# Thermonuclease family protein (Sphingomonadaceae): a minibinder, mutation by mutation

The target is a thermonuclease family protein from Sphingomonadaceae.

Target sequence: MFSGVVRYVGDGDSLCIGPKGKPDRWVEVRLADFNAPELNERGGQRAKALLRQLAMGRRLVCTAGRRSYDRVVAACTRDGRAVGDELRRRGGTEGGR

Starting binder sequence: NFSVNDLDSVDVESEDFEDQILFLIQKARRKAGGKLADILFDGIAKLFKKLLKAGVDKETIKETIKEAVRIAMEIVEKAKKQ

Folding the sequences together gives this model.
């Protein structure tokens, strides 16, 4: 379990959390509970915008299933609510089916 | 994954501007990989900090760093093909 403030949103299911002023300490997170369309697919830019609106600048609490070197696949919550669930509530559509 | 176009999404008015650019330089360095990449991208990070200290317009800085990253990635790719 780890937590931090969202500093960057890469696409609709990827973001970075960590301390201000120390980007070498940021953890890149791939959301385990939401599968966004790719940025070059229909809906990809909208999914990125939704994740940014939901999470950018907010503190997330994440539970990692696996860690690769500097990337973590994790389920994250904002104020105790699953980010994947909140994305779906706000009309986020997922890639594939 | 990293694309040089990821730099376009950095808002120059963000209080995280400097951190985000440095983060993306590091991500590009990691994707390119190798000793040549380490040298080139370390130089780009130093260039970025110097441009900031010199008071260069942040949009100009962002475009300059984007171009430098693109060129460095091409150089590393060509070196690997021999």
């Amino acid at each position: 379990m780890f937590s931090g403030v969202v500093r960057y949103v890469g696409d609709g299911d990827s973001l970075c959390i960590g301390p201000k002023g120390k980007p070498d300490r940021w953890v890149e997170v791939r959301l385990a509970d939401f599968n966004a369309p790719e940025l070059n697919e229909r809906g990809g830019q909208r999914a990125k915008a939704l994740l940014r609106q939901l999470a950018m600048g907010r503190r997330l609490v994440c539970t990692a299933g696996r860690r690769s070197y500097d990337r973590v696949v994790a389920a994250c919550t904002r104020d105790g609510r699953a980010v994947g669930d909140e994305l779906r509530r706000r009309g986020g559509t997922e890639g594939g089916r | 994954n990293f694309s040089v176009n990821d730099l376009d999404s950095v808002d120059v008015e963000s209080e995280d501007f400097e951190d985000q650019i440095l983060f993306l330089i590091q991500k590009a360095r990691r994707k390119a990989g190798g000793k040549l990449a380490d040298i080139l991208f370390d130089g780009i990070a130093k260039l970025f900090k110097k441009l900031l200290k010199a008071g260069v317009d942040k949009e100009t800085i962002k475009e300059t760093i984007k171009e430098a990253v693109r060129i460095a990635m091409e150089i590393v790719e060509k070196a690997k093909k021999q």

Every structure and every outcome below is computed by a prediction model; none has been tested at the bench.

## Trial 1: F to Y at position 23, R to M at position 30

Mutating F to Y at position 23 and R to M at position 30 of the binder is likely a setback. Both positions lie on the binder's helix 2. Y23 keeps F23's packing against the target's Y8, C16 and W26. At position 30, R30 forms a salt bridge with the target's D70, while M30 makes no steady contact. M carries no charge to offer an acidic partner, which may explain the drop. The starting design remains the incumbent.

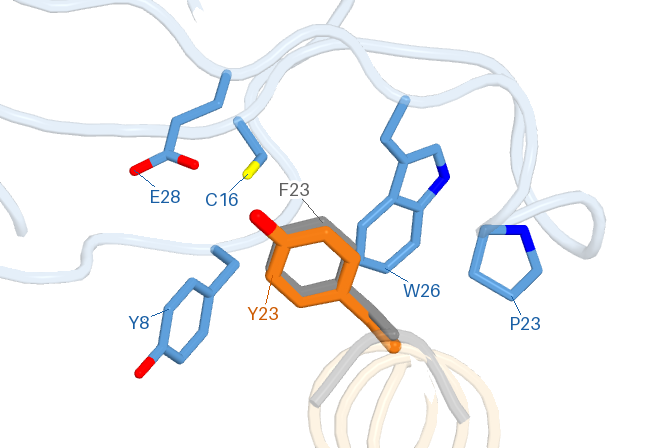
F to Y at position 23, with the old side chain in gray, the new one in orange and target residues including Y8, C16, W26 and E28 in blue. Each close-up shows one of several predicted models, with close polar atoms joined by dashes; the text follows the consensus of the predictions, so the two can differ.

## Trial 2: D to S at position 19, F to Y at position 23

The variant with D to S at position 19 and F to Y at position 23 looks like a worse binder than the incumbent, by prediction. On helix 2, the side chain of D19 hydrogen-bonds to the backbone of the target's G21 and packs on G21, P23 and W26. S19 keeps only the packing on P23 and W26. Y23 retains F23's packing and adds a hydrogen bond to the target's E28. That gain evidently does not rescue the pair; the shorter S losing its hold on G21 is a plausible reason. The incumbent is unchanged.

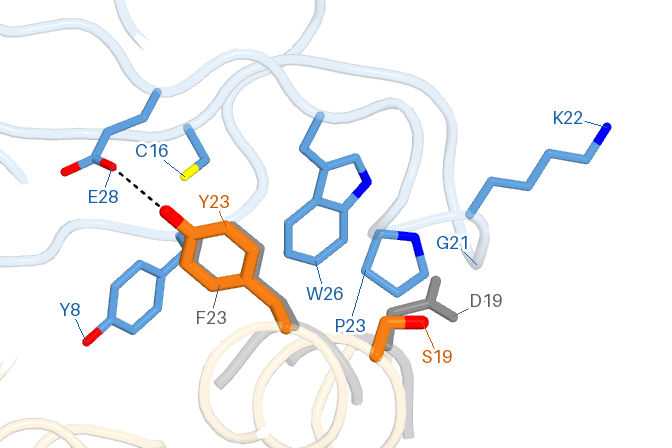
D to S at position 19 and F to Y at position 23, shown with target residues including G21, P23, W26 and E28.

## Trial 3: E to D at position 15, D to N at position 19

Versus the incumbent, E to D at position 15 with D to N at position 19 is predicted to bind much worse. In the incumbent, E15, in the loop before helix 2, forms a salt bridge with the target's K20, and D19 holds the backbone of G21. For the variant, the model cannot place the binder with confidence, so its new contacts cannot be read. Both mutations are small: one shortens an acid, the other removes a negative charge. Either could weaken the fit here, and the pair does not say which matters more. The incumbent stays.

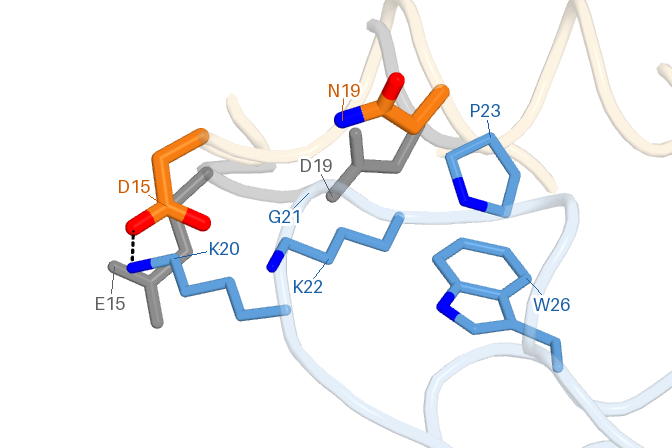
E to D at position 15 and D to N at position 19, near the target's K20, G21, P23 and W26.

## Trial 4: D to S at position 16, K to M at position 27

D to S at position 16 with K to M at position 27 is likely a large setback. Loop residue D16 pairs with the target's R7, and K27 on helix 2 pairs with the target's E28; both are salt bridges. S and M are uncharged, so neither can replace the salt bridge it removes. Losing both is a reasonable explanation, though no reliable placement emerges to confirm it. The incumbent carries on.

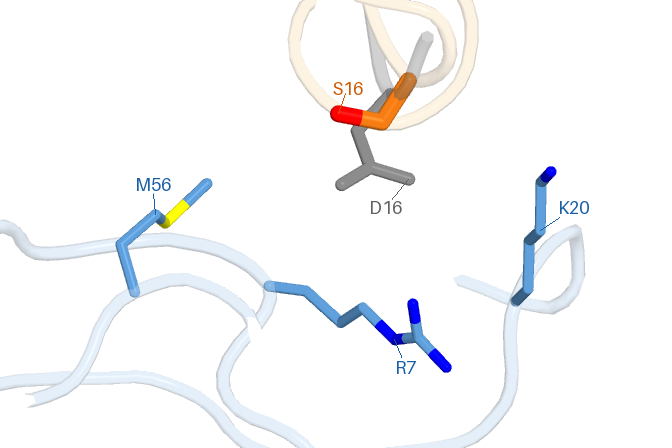
D to S at position 16, with the target's R7, K20 and M56.

## Trial 5: S to N at position 9, S to D at position 14

The variant with S to N at position 9 and S to D at position 14 looks like a better binder than the incumbent, by prediction. On helix 1, S9 makes only glancing contact with the target's Y8, K48 and R52. N9 hydrogen-bonds to the backbone of G10 and to K48, and packs on K48. Loop residue S14 has no steady partner, while D14 lightly touches R52 and M56. N's larger polar side chain probably helps, but D14 arrives with it and may contribute. This design becomes the new incumbent.

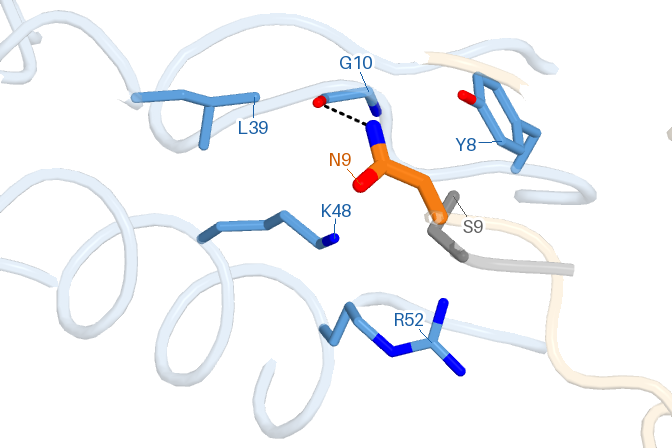
S to N at position 9, beside the target's Y8, G10, L39, K48 and R52.

## Trial 6: Q to Y at position 20, F to L at position 23

Versus the incumbent, Q to Y at position 20 with F to L at position 23 is predicted to bind much worse. The side chain of Q20 hydrogen-bonds to the backbone of the target's R7 and packs on Y8 and W26. F23, on the same helix, packs on C16 and W26. Y is much bulkier than Q, and L lacks F's aromatic ring, so both could disturb a close fit. The model offers no trustworthy pose from which to separate them. The incumbent holds.

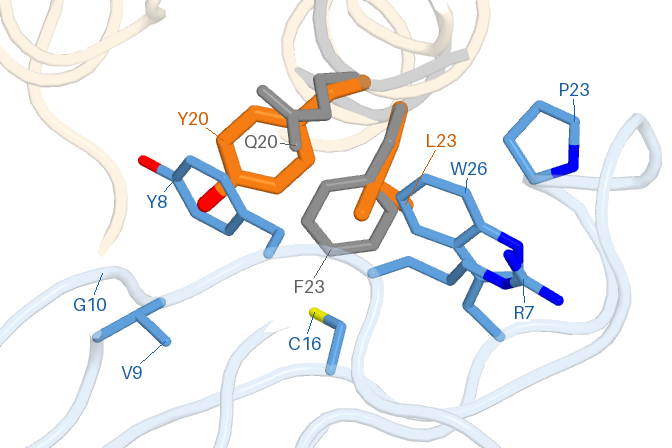
Q to Y at position 20 and F to L at position 23, laid onto the earlier design's pose, with target residues including R7, Y8, C16 and W26.

## Trial 7: D to E at position 11, L to R at position 24

D to E at position 11 with L to R at position 24 is likely a large setback. D11 sits in a loop and just grazes the target's R52. L24, on helix 2, packs on the target's Y8. R24 would bring a long, charged side chain to a spot where a compact greasy one sits against an aromatic ring, a likely mismatch. The variant's placement is too uncertain to show what either new residue does. The incumbent is kept.

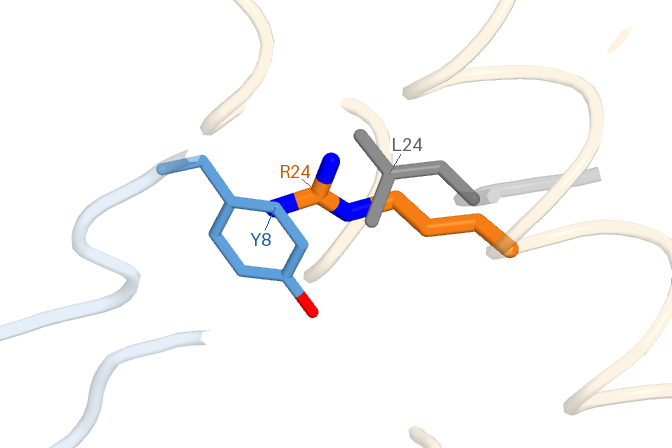
L to R at position 24, facing the target's Y8.

## Trial 8: N to P at position 9, K to E at position 27

The variant with N to P at position 9 and K to E at position 27 looks like a much worse binder than the incumbent, by prediction. N9 supplies hydrogen bonds to the target's K48 and the backbone of G10; K27 supplies the salt bridge with E28. P has no polar side chain, and E27 would set a negative charge near the target's own negative E28. Both changes plausibly hurt, but no dependable interface is predicted for checking. The incumbent remains.

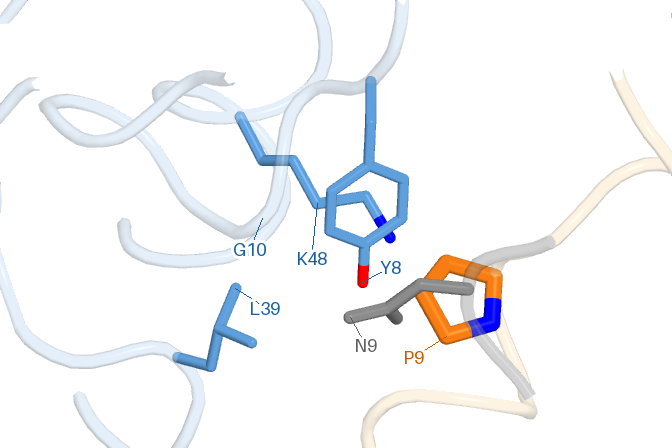
N to P at position 9, laid onto the earlier design's pose, with the target's Y8, G10, L39 and K48.

## Trial 9: D to K at position 14, R to Y at position 30

Versus the incumbent, D to K at position 14 with R to Y at position 30 is predicted to bind much worse. D14 lies in a loop, lightly touching the target's R52 and M56; R30 forms the salt bridge with D70. K14 would put a positive charge near the positive R52, and Y30 has no charge to pair with D70. Those electrostatic changes fit the result, although the pose is unresolved and the two effects cannot be divided. The incumbent survives.

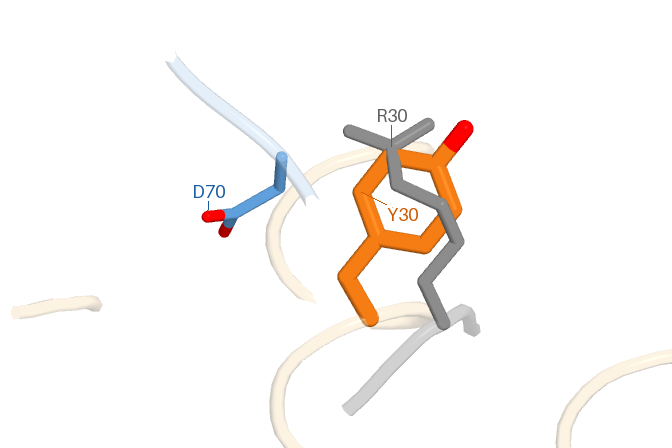
R to Y at position 30, near the target's D70.

## Trial 10: L to V at position 24, R to K at position 30

L to V at position 24 with R to K at position 30 is likely a setback. K30 preserves the salt bridge with the target's D70. V24, however, only brushes Y8, where L24 packs against it. Elsewhere, the binder's V10 gains packing on Y8, while N9 loses its hydrogen bond to K48 and its packing there. V's smaller side chain may fill the space beside Y8 less well. The incumbent stays in place.

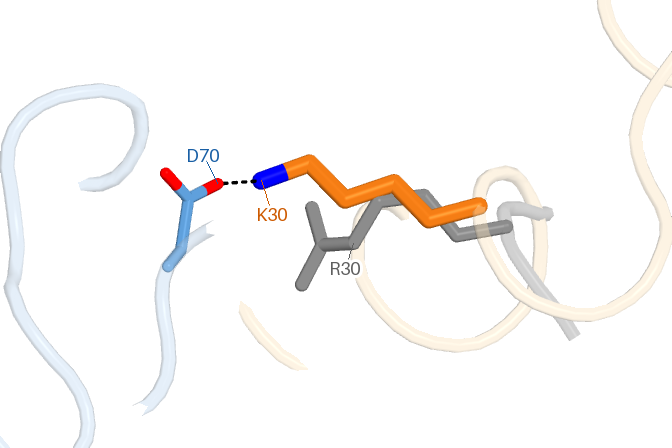
R to K at position 30, with the target's D70.

## Trial 11: E to V at position 15, F to L at position 48

The variant with E to V at position 15 and F to L at position 48 looks like a better binder than the incumbent, by prediction. V15 gives up the salt bridge with the target's K20 and barely meets that residue. Position 48, on helix 3, has no steady target contact before or after. Elsewhere, V10 packs on Y8, D11 forms a salt bridge with R52, and F23 packs on E28, while N9 loses its contacts with K48. The local contacts do not explain the gain; the new ones elsewhere may contribute. This is the new incumbent.

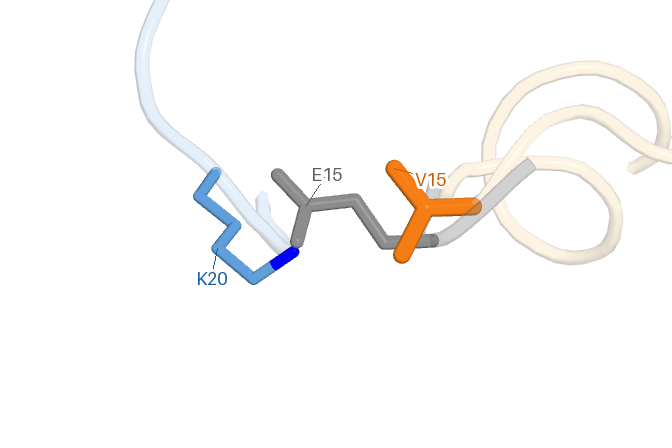
E to V at position 15, beside the target's K20.

## Trial 12: N to Q at position 1, Q to R at position 26

Versus the incumbent, N to Q at position 1 with Q to R at position 26 is predicted to bind worse. Q1, in the binder's opening loop, now skims the target's R71, which N1 does not reach steadily. On helix 2, R26 packs on the target's D24, where Q26 had only slight contact. Yet D11 loses its salt bridge with R52, which may outweigh those additions. The incumbent is retained.

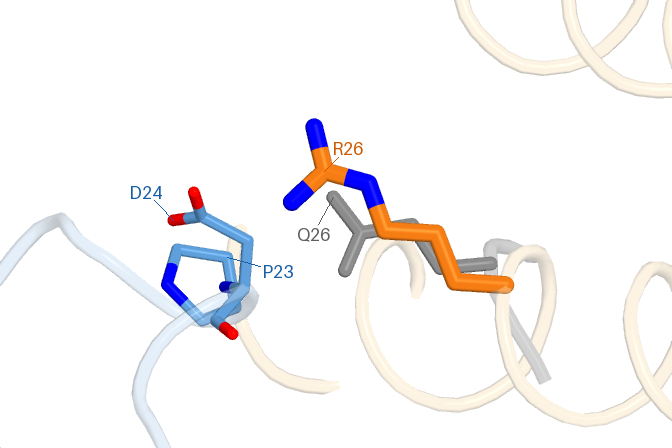
Q to R at position 26, with the target's P23 and D24.

## Trial 13: D to Q at position 6, Q to R at position 20

D to Q at position 6 with Q to R at position 20 is likely a large setback. D6, on helix 1, touches the target's Y8 only lightly. Q20 does more, hydrogen-bonding to the backbone of R7 and packing on Y8 and W26. R20 would add a positive charge close to the positive R7, a probable source of repulsion. With no confident placement, the share owed to D6 remains open. The incumbent does not change.

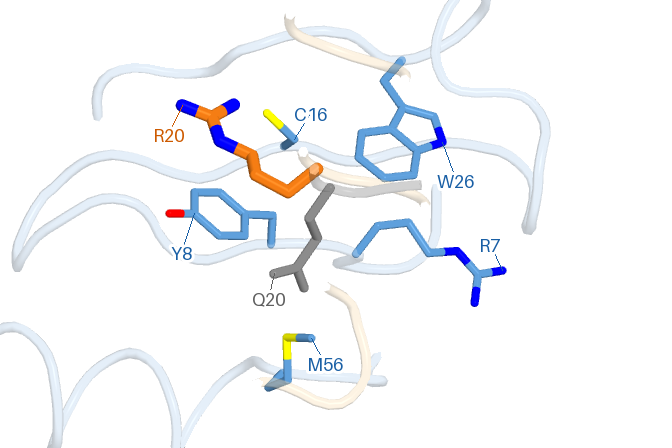
Q to R at position 20, among the target's R7, Y8, C16, W26 and M56.

## Trial 14: L to H at position 24, K to S at position 81

The variant with L to H at position 24 and K to S at position 81 looks like a better binder than the incumbent, by prediction. H24 keeps the packing on the target's Y8 and adds a hydrogen bond to it. Position 81, on helix 4, makes no steady target contact with either residue. Elsewhere, N9 packs on G10 and L39, and D11 gains a salt bridge with K48. H is both aromatic and polar, which plausibly suits Y8, though K81S is not tested separately. This design takes over as incumbent.

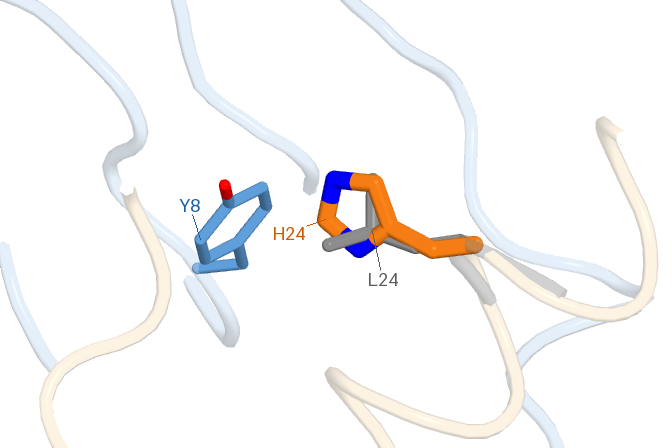
L to H at position 24, against the target's Y8.

## Trial 15: D to N at position 16, D to L at position 19

Versus the incumbent, D to N at position 16 with D to L at position 19 is predicted to bind much worse. D16 forms the salt bridge with the target's R7, and D19's side chain hydrogen-bonds to the backbone of G21. N16 is neutral, and L19 cannot hydrogen-bond through its side chain, so both polar links are at risk. The model's uncertain placement leaves their separate costs unknown. The incumbent stands.

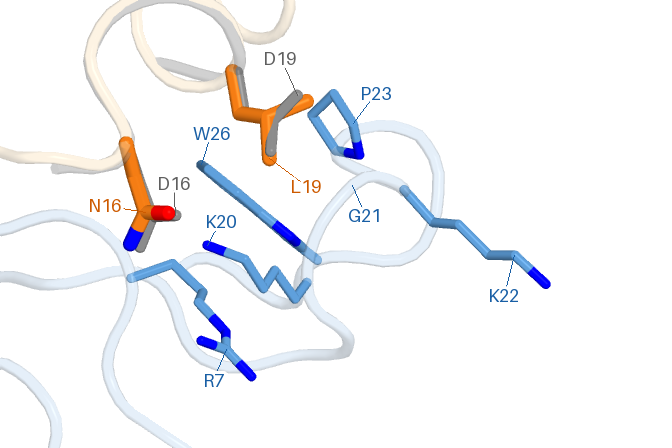
D to N at position 16 and D to L at position 19, laid onto the earlier design's pose, with target residues including R7, G21, P23 and W26.

## Trial 16: Q to Y at position 20, K to Q at position 27

Q to Y at position 20 with K to Q at position 27 is likely a large setback. Q20 again has the backbone of the target's R7 and the faces of Y8 and W26 to lose, and K27 has its salt bridge with E28. Q27 is polar but uncharged, so it cannot restore that salt bridge; Y20 adds bulk. Either may be responsible, and no reliable pose distinguishes them. The incumbent is not replaced.

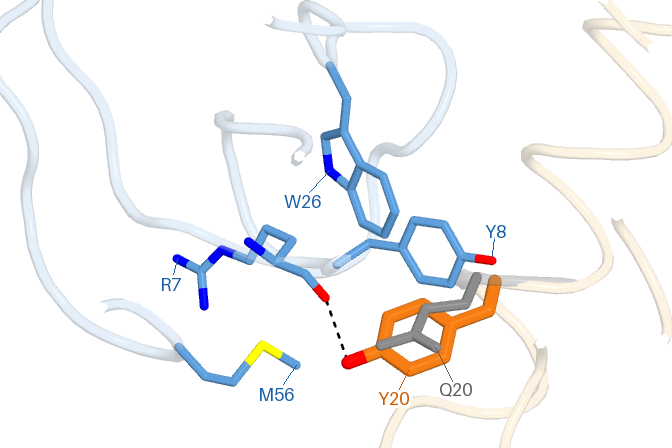
Q to Y at position 20, with the target's R7, Y8, W26 and M56.

## The final design

The overall best is the design from trial 14, predicted to bind far better than the starting binder. It carries N9, D14, V15, H24, L48 and S81.

Final binder sequence: NFSVNDLDNVDVEDVDFEDQILFHIQKARRKAGGKLADILFDGIAKLLKKLLKAGVDKETIKETIKEAVRIAMEIVEKAKSQ

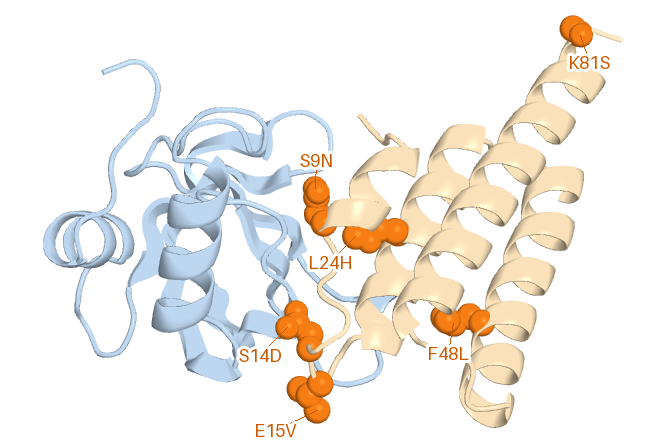
The whole final complex, with the target in pale blue, the binder in pale orange and the side chains that differ from the start as orange spheres.

## What this target wants from a binder

The predictions favor a helix 2 that combines packing with well-placed polar groups. Position 23 favors F, which packs on the target's Y8, C16 and W26; Y keeps that packing but never appears in a winning pair. Position 20 favors Q, with Y and R both in much weaker designs. Position 24 favors H against Y8, over L, V or R, though its gain came with a second mutation.

Charge should complement the target. D16 facing R7 and K27 facing E28 look worth keeping, since every replacement tried falls in a much worse pair. D19 also looks valuable for reaching G21's backbone: S, N and L all accompany losses. At position 30, a positive residue can reach D70, but that salt bridge is absent from the final predicted interface, so its importance is less certain.

Near the target's basic K48 and R52, acidic D11 and D14 are favored, and both form salt bridges in the final model. N9 suits the neighboring patch, packing on G10 and L39 while its backbone hydrogen-bonds to K48. Position 15 is a caution against counting salt bridges alone: V appears in a better design despite losing the one to K20.

What to avoid, then, is like charge against like, neutral side chains in place of D16 or K27, and added bulk at position 20. Because mutations were tried in pairs, these remain predicted preferences, not proven individual effects.